# Designing a minibinder for a cystatin domain-containing protein

The target is a cystatin domain-containing protein from Boreoeutheria, or possibly one domain of it.

Target sequence: MSSPQRRKALPWALSLLLMGFQLLVTYARCSEEEMGGNNKLVQDPMFLATVEFALNAFNVQSKEEHAYRLLRVLSSWIQQWRGKMVFSMNLQLPQTVCRKFEDDIENCPFQESPELNNTFSCFFTVETMPWKTYFGLLNKTCSEGLS

Starting binder: EKPRVYFVPEEDDDGYVVLRPKFYDDDDDSEEADEIFERVMKRFLKRLRKFRDDTDDDESREILEEIVENVERNKEEFERRRRRRRRRQ

In silico complex, binder last:
Amino acid sequence: MSSPQRRKALPWALSLLLMGFQLLVTYARCSEEEMGGNNKLVQDPMFLATVEFALNAFNVQSKEEHAYRLLRVLSSWIQQWRGKMVFSMNLQLPQTVCRKFEDDIENCPFQESPELNNTFSCFFTVETMPWKTYFGLLNKTCSEGLS
Amino acid sequence: EKPRVYFVPEEDDDGYVVLRPKFYDDDDDSEEADEIFERVMKRFLKRLRKFRDDTDDDESREILEEIVENVERNKEEFERRRRRRRRRQ
Repeated sequence: MSSPQRRKALPWALSLLLMGFQLLVTYARCSEEEMGGNNKLVQDPMFLATVEFALNAFNVQSKEEHAYRLLRVLSSWIQQWRGKMVFSMNLQLPQTVCRKFEDDIENCPFQESPELNNTFSCFFTVETMPWKTYFGLLNKTCSEGLS
Repeated sequence: EKPRVYFVPEEDDDGYVVLRPKFYDDDDDSEEADEIFERVMKRFLKRLRKFRDDTDDDESREILEEIVENVERNKEEFERRRRRRRRRQ
């Protein structure tokens, strides 16, 4: 009774297990005290893609004229949920001097004025199915404040 | 308040709300919205290609290549639909 189901799911399940195992190993190291310089998840291209997706969602939804960009990943982890990879991240997003949707936001200087140096701390949860090129924002919770 | 959000919440089969780019949304502010969407997609592709080129893991590179190709296809479809709308007006 169990053999046919095991074989039909094997290629798909194997791919997910390999991706999940690789990310879990990286996550375990990032959850340790190697944060700051040795966080393997922040070097993972799939995590970086989810960060870019989250940043785009933030700036599209923002009512402000200036773009916000990543200063630092405060924390991050990955889970598997319902056959999808789910990345969770806390990001620090200060205001830049550039307007939203400029081509070179990633190199834009941060706002220097003390009255305008606004910063958001945002928690994002992004699900992805890389084999379908699917990114979904499950949660965005931001608090505004000067650090 | 002119820019509309063009990442639209959708409910998947499992009941989770996902926010995904809409490349065939036809709103009254469509010209400004179309320009915003095109800029976002252009920058997203630029970043994805960089991540693909920078990784030293062959599996990650192959996955990112497929993602880039799919995003490029979606962008081309969006541009084709945008040209159709302009011809009607």

Every structure and outcome here reflects a computational model's view of the interface, not a laboratory measurement.

## 1. What does D14->Q + V40->Y + F51->L do to the binder?

In the binder's first helix, V40 packs against target N56 and F101, and F51 against target L48, A49 and E52. Loop residue D14 has no steady contact.

The variant is expected to reduce affinity, so the starting design remains the incumbent, the best design so far. The pose shifts, Y40 trades target F101 for V60, and L51 keeps only L48. The smaller leucine may cover the target helix less well.

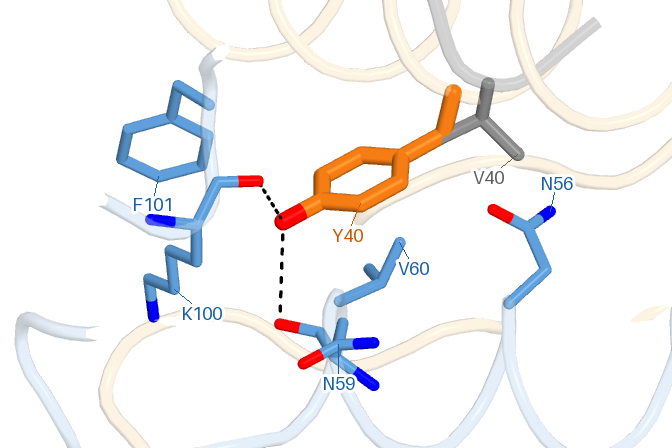
V40->Y near target N56, V60 and F101, with the old side chain gray, the new one orange and target residues blue. In every panel, a dashed line is a polar contact in that particular model; the description keeps to bonds found in a majority of the models.

## 2. How does V18->A + R20->K + F51->L fare?

Binder strand residues V18 and R20 have no steady target contact, unlike F51.

Predicted affinity falls. L51 holds target L48 and A49 but loses E52, while A18 and K20 stay unengaged. Leucine's shorter reach is again a plausible cause, though it is not tested alone.

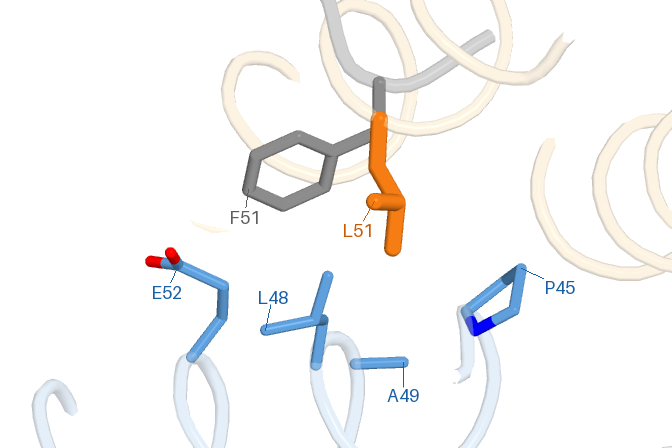
F51->L beside target P45, L48, A49 and E52.

## 3. What follows from R4->Y + G15->P + R39->V?

In the binder's loops, R4 grazes target V60 and G15 makes no steady contact. Helical R39 rests on target F101.

Predicted affinity rises sharply, and this variant becomes the incumbent. In a shifted pose, Y4 packs against target Q61, V39 keeps F101, and binder P21 gains target V60. Aromatic packing or a loop stiffened by proline could contribute, but the credit cannot be divided.

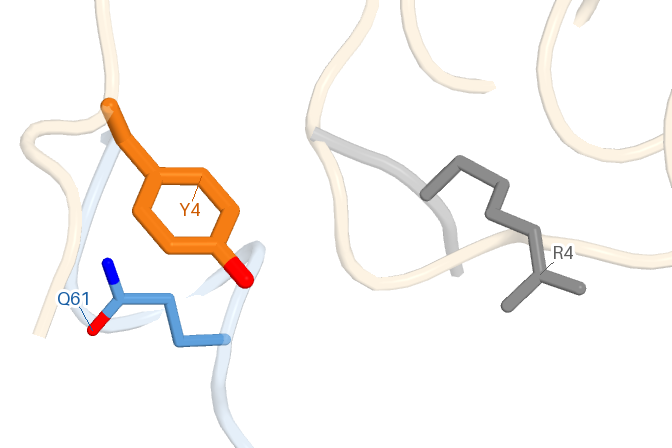
R4->Y near target Q61, with the old binder overlaid on the new pose.

## 4. What about Y4->M + I36->L?

Binder Y4 lies against target Q61, and I36, in the first helix, against target F101.

The pair is predicted to be deleterious. L36 adds target V60, but M4 finds no steady partner, suggesting that a flexible chain replaces the ring poorly.

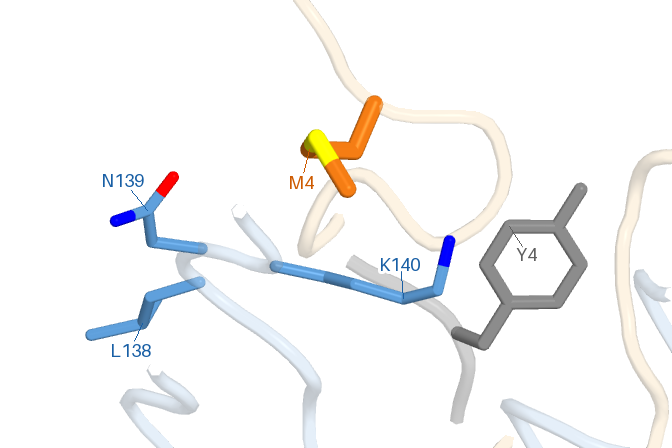
Y4->M with target L138, N139 and K140, the old binder overlaid on the new pose.

## 5. How does the binder respond to V5->I + Y6->R + R43->N?

In the opening loop, V5 brushes target F53, F135 and G136, and Y6 packs on target F53 and N56. Helical R43 hydrogen-bonds to the target's K100 backbone and lies along D103 and I105.

Expected affinity drops. The pose moves, leaving I5 and R6 with glancing contacts, while N43 bonds to the target's E102 backbone instead. Asparagine probably lacks the length and charge that suit this acidic loop.

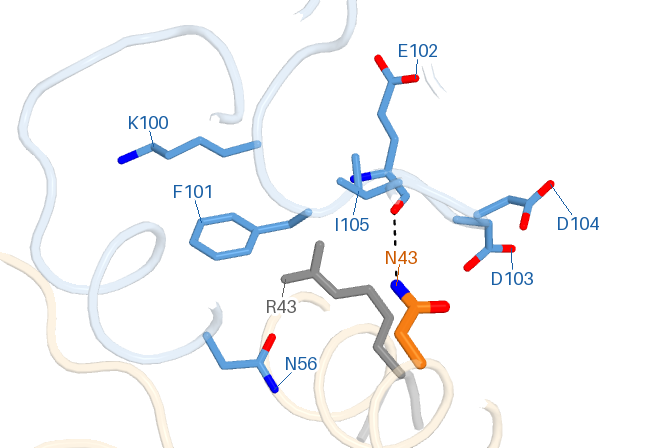
R43->N beside target K100, E102, D103 and I105.

## 6. What comes of F23->G + I36->Y + R43->K?

Binder loop residue F23 touches target V60, while I36 and R43 hold the target loop around F101.

The variant is predicted to be strongly deleterious, and the model cannot place it with confidence. Removing a ring, enlarging I36 or losing arginine's hydrogen-bonding head could each be responsible.

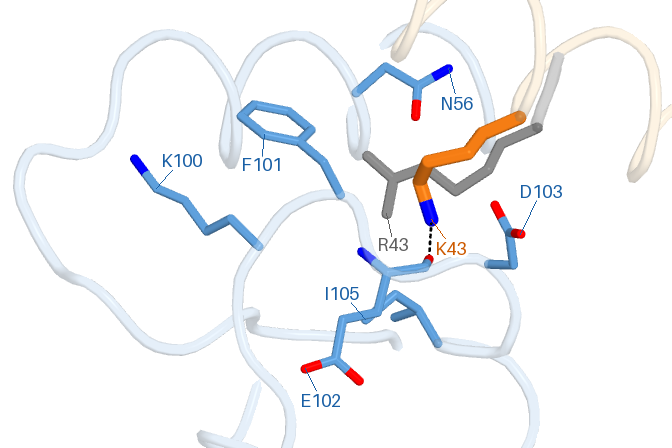
R43->K near target K100, D103 and I105.

## 7. What is the effect of F7->P + R20->Q?

Neither the binder's loop residue F7 nor its strand residue R20 has a steady target contact in the incumbent.

The pair is expected to enhance affinity and is carried forward as the new incumbent. The pose shifts: P7 packs against target M85 and W131, and Q20 pairs its backbone with target F135 and L137. Binder Y4 now hydrogen-bonds to target D44 and packs on I78.

Proline may shape the loop to fit this hydrophobic patch. The Q20 bonds use no side-chain atoms, so any benefit from glutamine is probably indirect.

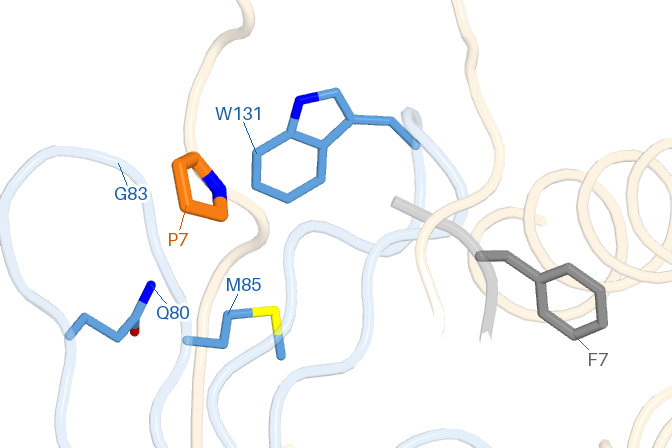
F7->P near target M85 and W131, with the old binder overlaid on the new pose.

## 8. What happens with V17->A + F23->Y + K50->R?

Just before the binder's strand, V17 packs on target T133. F23 covers target F53, N56 and V60, and helical K50 has no steady partner.

Predicted affinity declines, despite a new salt bridge from R50 to target E106. In a shifted pose, A17 only skims target K132 and Y23 trades F53 for A57. Binder Y16 and V18 lose backbone bonds to target K132 and T133, so weaker strand pairing may outweigh the bridge.

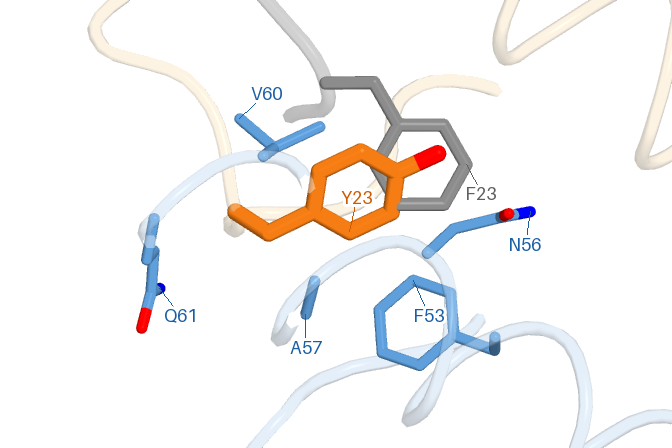
F23->Y near target F53, N56, A57 and V60, with the old binder overlaid on the new pose.

## 9. Where does V17->A + V18->L lead?

Binder V17 rests on target T133. V18 pairs its backbone with target T133 and F135 and packs against Y134.

The variant is expected to reduce affinity. A17 loses contact, L18 merely brushes target T133, and binder Y16 and Q20 also lose backbone bonds. Valine's branched side chain favors an extended backbone, which may be what this pairing needs.

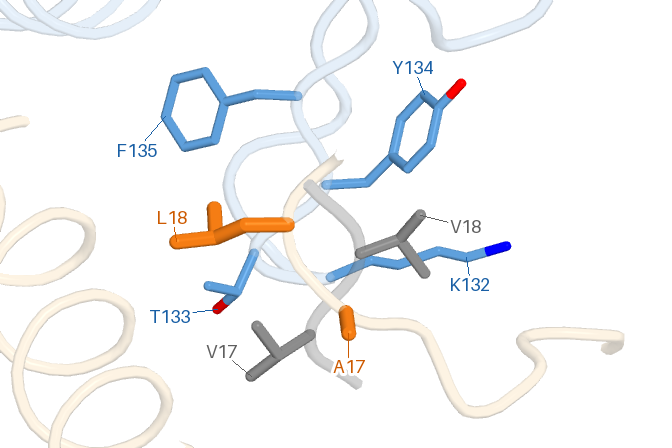
V17->A + V18->L alongside target K132, T133, Y134 and F135.

## 10. How does V17->A + F23->Y + N70->R compare?

Binder V17 and second-helix N70 both touch target T133, N70 with a hydrogen bond. F23 sits on the target helix.

Predicted affinity falls steeply, and no reliable pose emerges. Changing both of these T133 partners may be too disruptive.

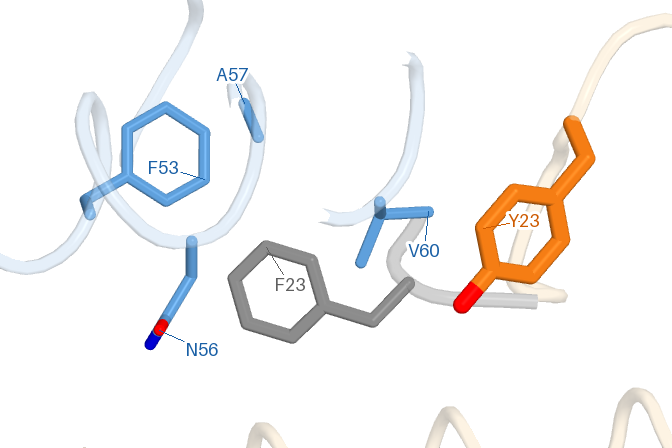
F23->Y near target F53, N56 and V60, with the variant overlaid on the incumbent's pose.

## 11. And V17->A + F23->Y on their own?

The binder's V17 contact with target T133 and F23 contacts with target F53, N56 and V60 are again involved, but N70 stays.

The pair is predicted to be deleterious, though less so than variant 10. A17 makes only light contact, Y23 keeps just target V60, and binder Q20 loses its bond to target L137. Tyrosine's hydroxyl may suit this largely nonpolar site poorly. The comparison attributes variant 10's extra loss to N70->R, at least in this background.

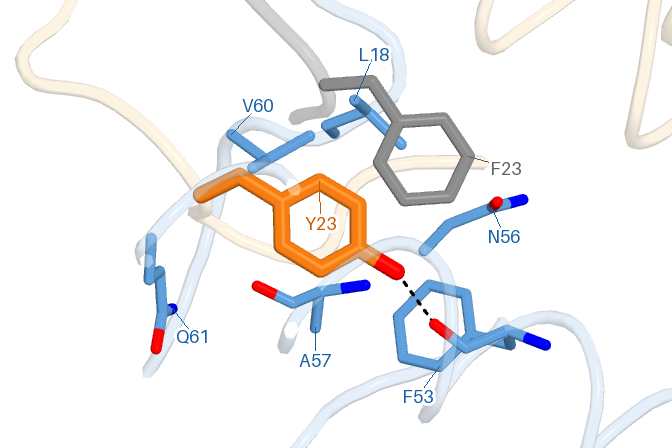
F23->Y near target F53, N56 and V60, with the old binder overlaid on the new pose.

## 12. What does F23->Y + R43->N + K75->L bring?

Binder F23 packs on the target helix and R43 spans target K100, D103 and I105. Second-helix K75 has no steady contact.

Expected affinity goes down. Y23 again retains only target V60, N43 bonds to the target's E102 backbone, and L75 stays unengaged. Binder Q20 loses its backbone pairing, hinting that a change at 23 can disturb the nearby strand.

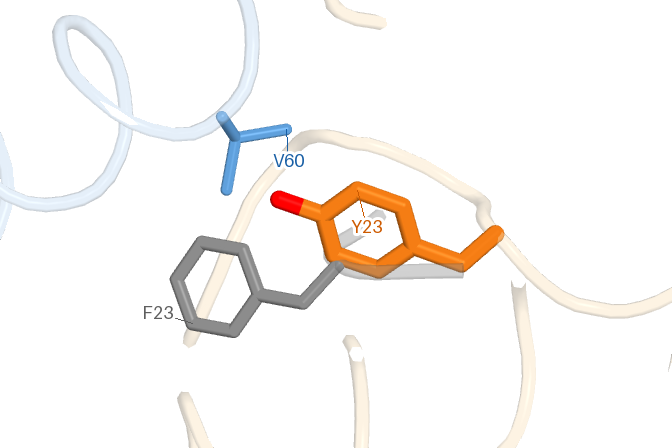
F23->Y beside target V60, with the old binder overlaid on the new pose.

## 13. What about F23->Y + R43->N + N70->R?

These binder residues touch three target regions: the helix at F53, the loop at D103 and the strand at T133, respectively.

A large fall in affinity is predicted, with no dependable pose. This variant differs from the previous one in carrying N70->R instead of K75->L, which again suggests that arginine fits poorly beside target T133.

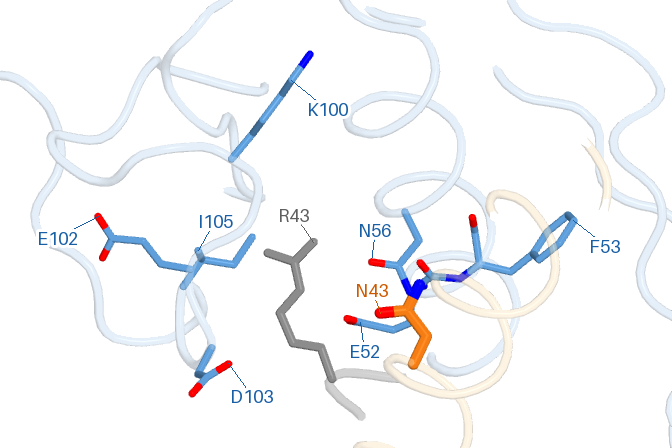
R43->N near target K100, D103 and I105, with the variant overlaid on the incumbent's pose.

## 14. How does V40->Q + R43->N turn out?

Binder V40 sits among target N56, V60 and F101, a helical turn from where R43 meets the acidic loop.

The mutations are expected to reduce affinity. Q40 keeps only target F101, and N43 scarcely reaches E102 and D103. A polar residue probably fills valine's niche poorly, while asparagine again seems too short.

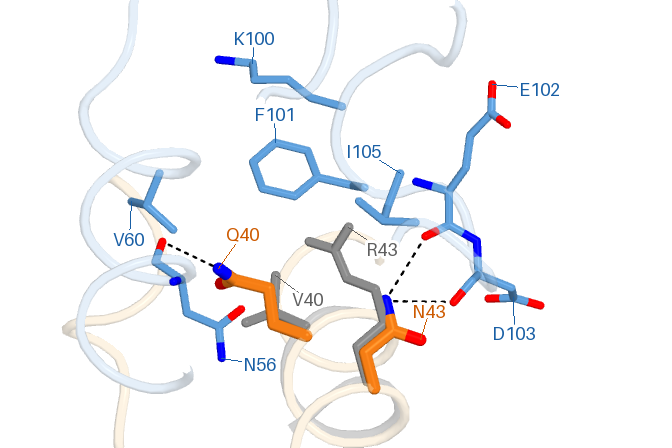
V40->Q + R43->N near target N56, V60, F101 and D103.

## 15. What follows from P3->Y + P7->F + P9->G?

In the binder's opening loop, P3 packs on target L41, P7 on M85 and W131, and P9 on W131.

Predicted affinity falls. The pose changes: Y3 makes a backbone hydrogen bond with target Q61, F7 moves to F53 and F135, and G9 barely engages. Binder Y4 loses target D44 and I78, so the prolines may together hold the loop in place.

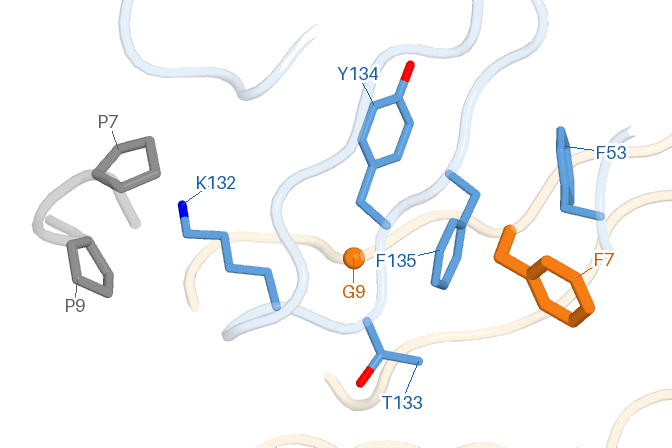
P7->F + P9->G near target F53, T133 and F135, with the old binder overlaid on the new pose.

## 16. What does Y4->H + V17->N + R47->Y do?

Binder Y4 hydrogen-bonds to target D44 and packs on I78 and M85, while V17 touches target T133. Helical R47 forms a salt bridge with target E52 and lies against E106.

The variant is predicted to be severely deleterious, and its placement is uncertain. Lost hydrophobic packing and lost positive charge are both plausible causes.

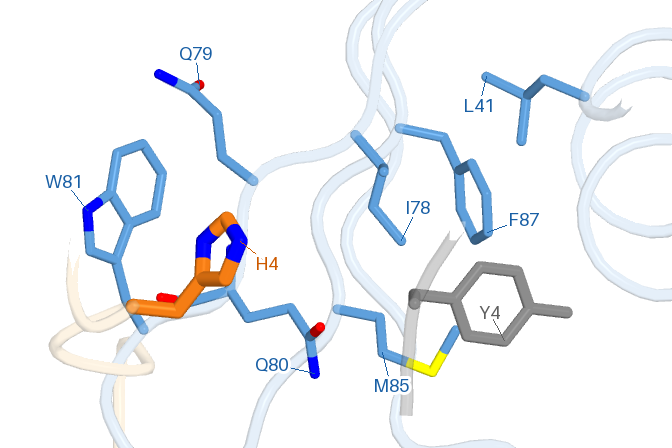
Y4->H near target L41, I78 and M85, with the variant overlaid on the incumbent's pose.

## 17. What happens with Y4->F + V17->G?

Binder Y4 offers its hydroxyl to target D44 and its ring to I78 and M85. V17 leans on target T133.

Expected affinity drops sharply. The pose shifts and neither new residue keeps a steady contact. Binder V5 and Y16 lose their bonds to target Q80 and K132. The missing hydroxyl may release the loop, or glycine may loosen the approach to the strand.

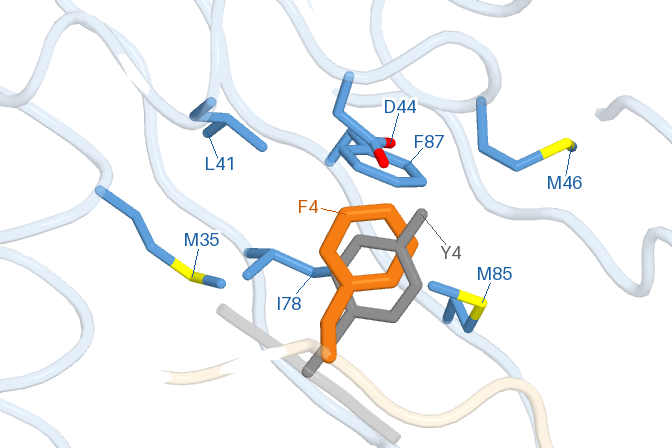
Y4->F near target D44, I78 and M85.

## What does this target want from a binder?

The best design is variant 7, carrying R4->Y + F7->P + G15->P + R20->Q + R39->V. It has a confidently modelled interface and much higher predicted affinity than the start.

Final binder: EKPYVYPVPEEDDDPYVVLQPKFYDDDDDSEEADEIFEVVMKRFLKRLRKFRDDTDDDESREILEEIVENVERNKEEFERRRRRRRRRQ

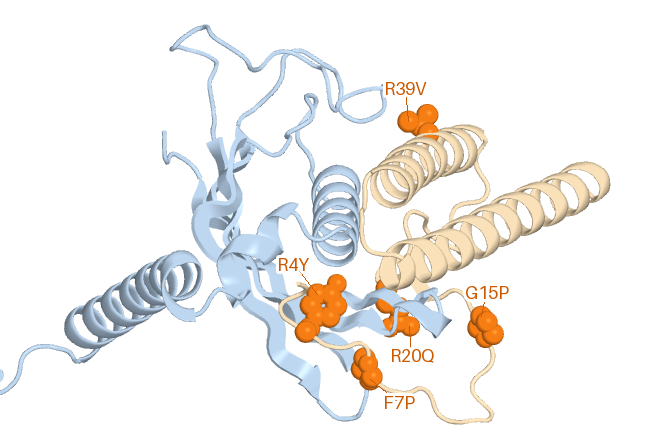
The final complex, with the target pale blue, the binder pale orange and mutated side chains as orange spheres.

The predictions favor a proline-rich opening loop against target L41, M85 and W131, with binder Y4 reaching target D44. They also favor backbone pairing between binder residues 16 to 20 and target K132 to L137, supported by valines at 17 and 18.

The target's helix and nearby F101 appear to suit nonpolar binder residues: F23, V40 and F51. Its acidic E52, D103 and E106 suit long, positive side chains such as binder R43 and R47, while target T133 suits the compact, polar N70.

Since mutations came in groups, most single-position preferences are inferences. With that caution, the predictions argue against replacing binder Y4, shrinking V17, R43 or F51, adding a hydroxyl at 23, or placing arginine at 70.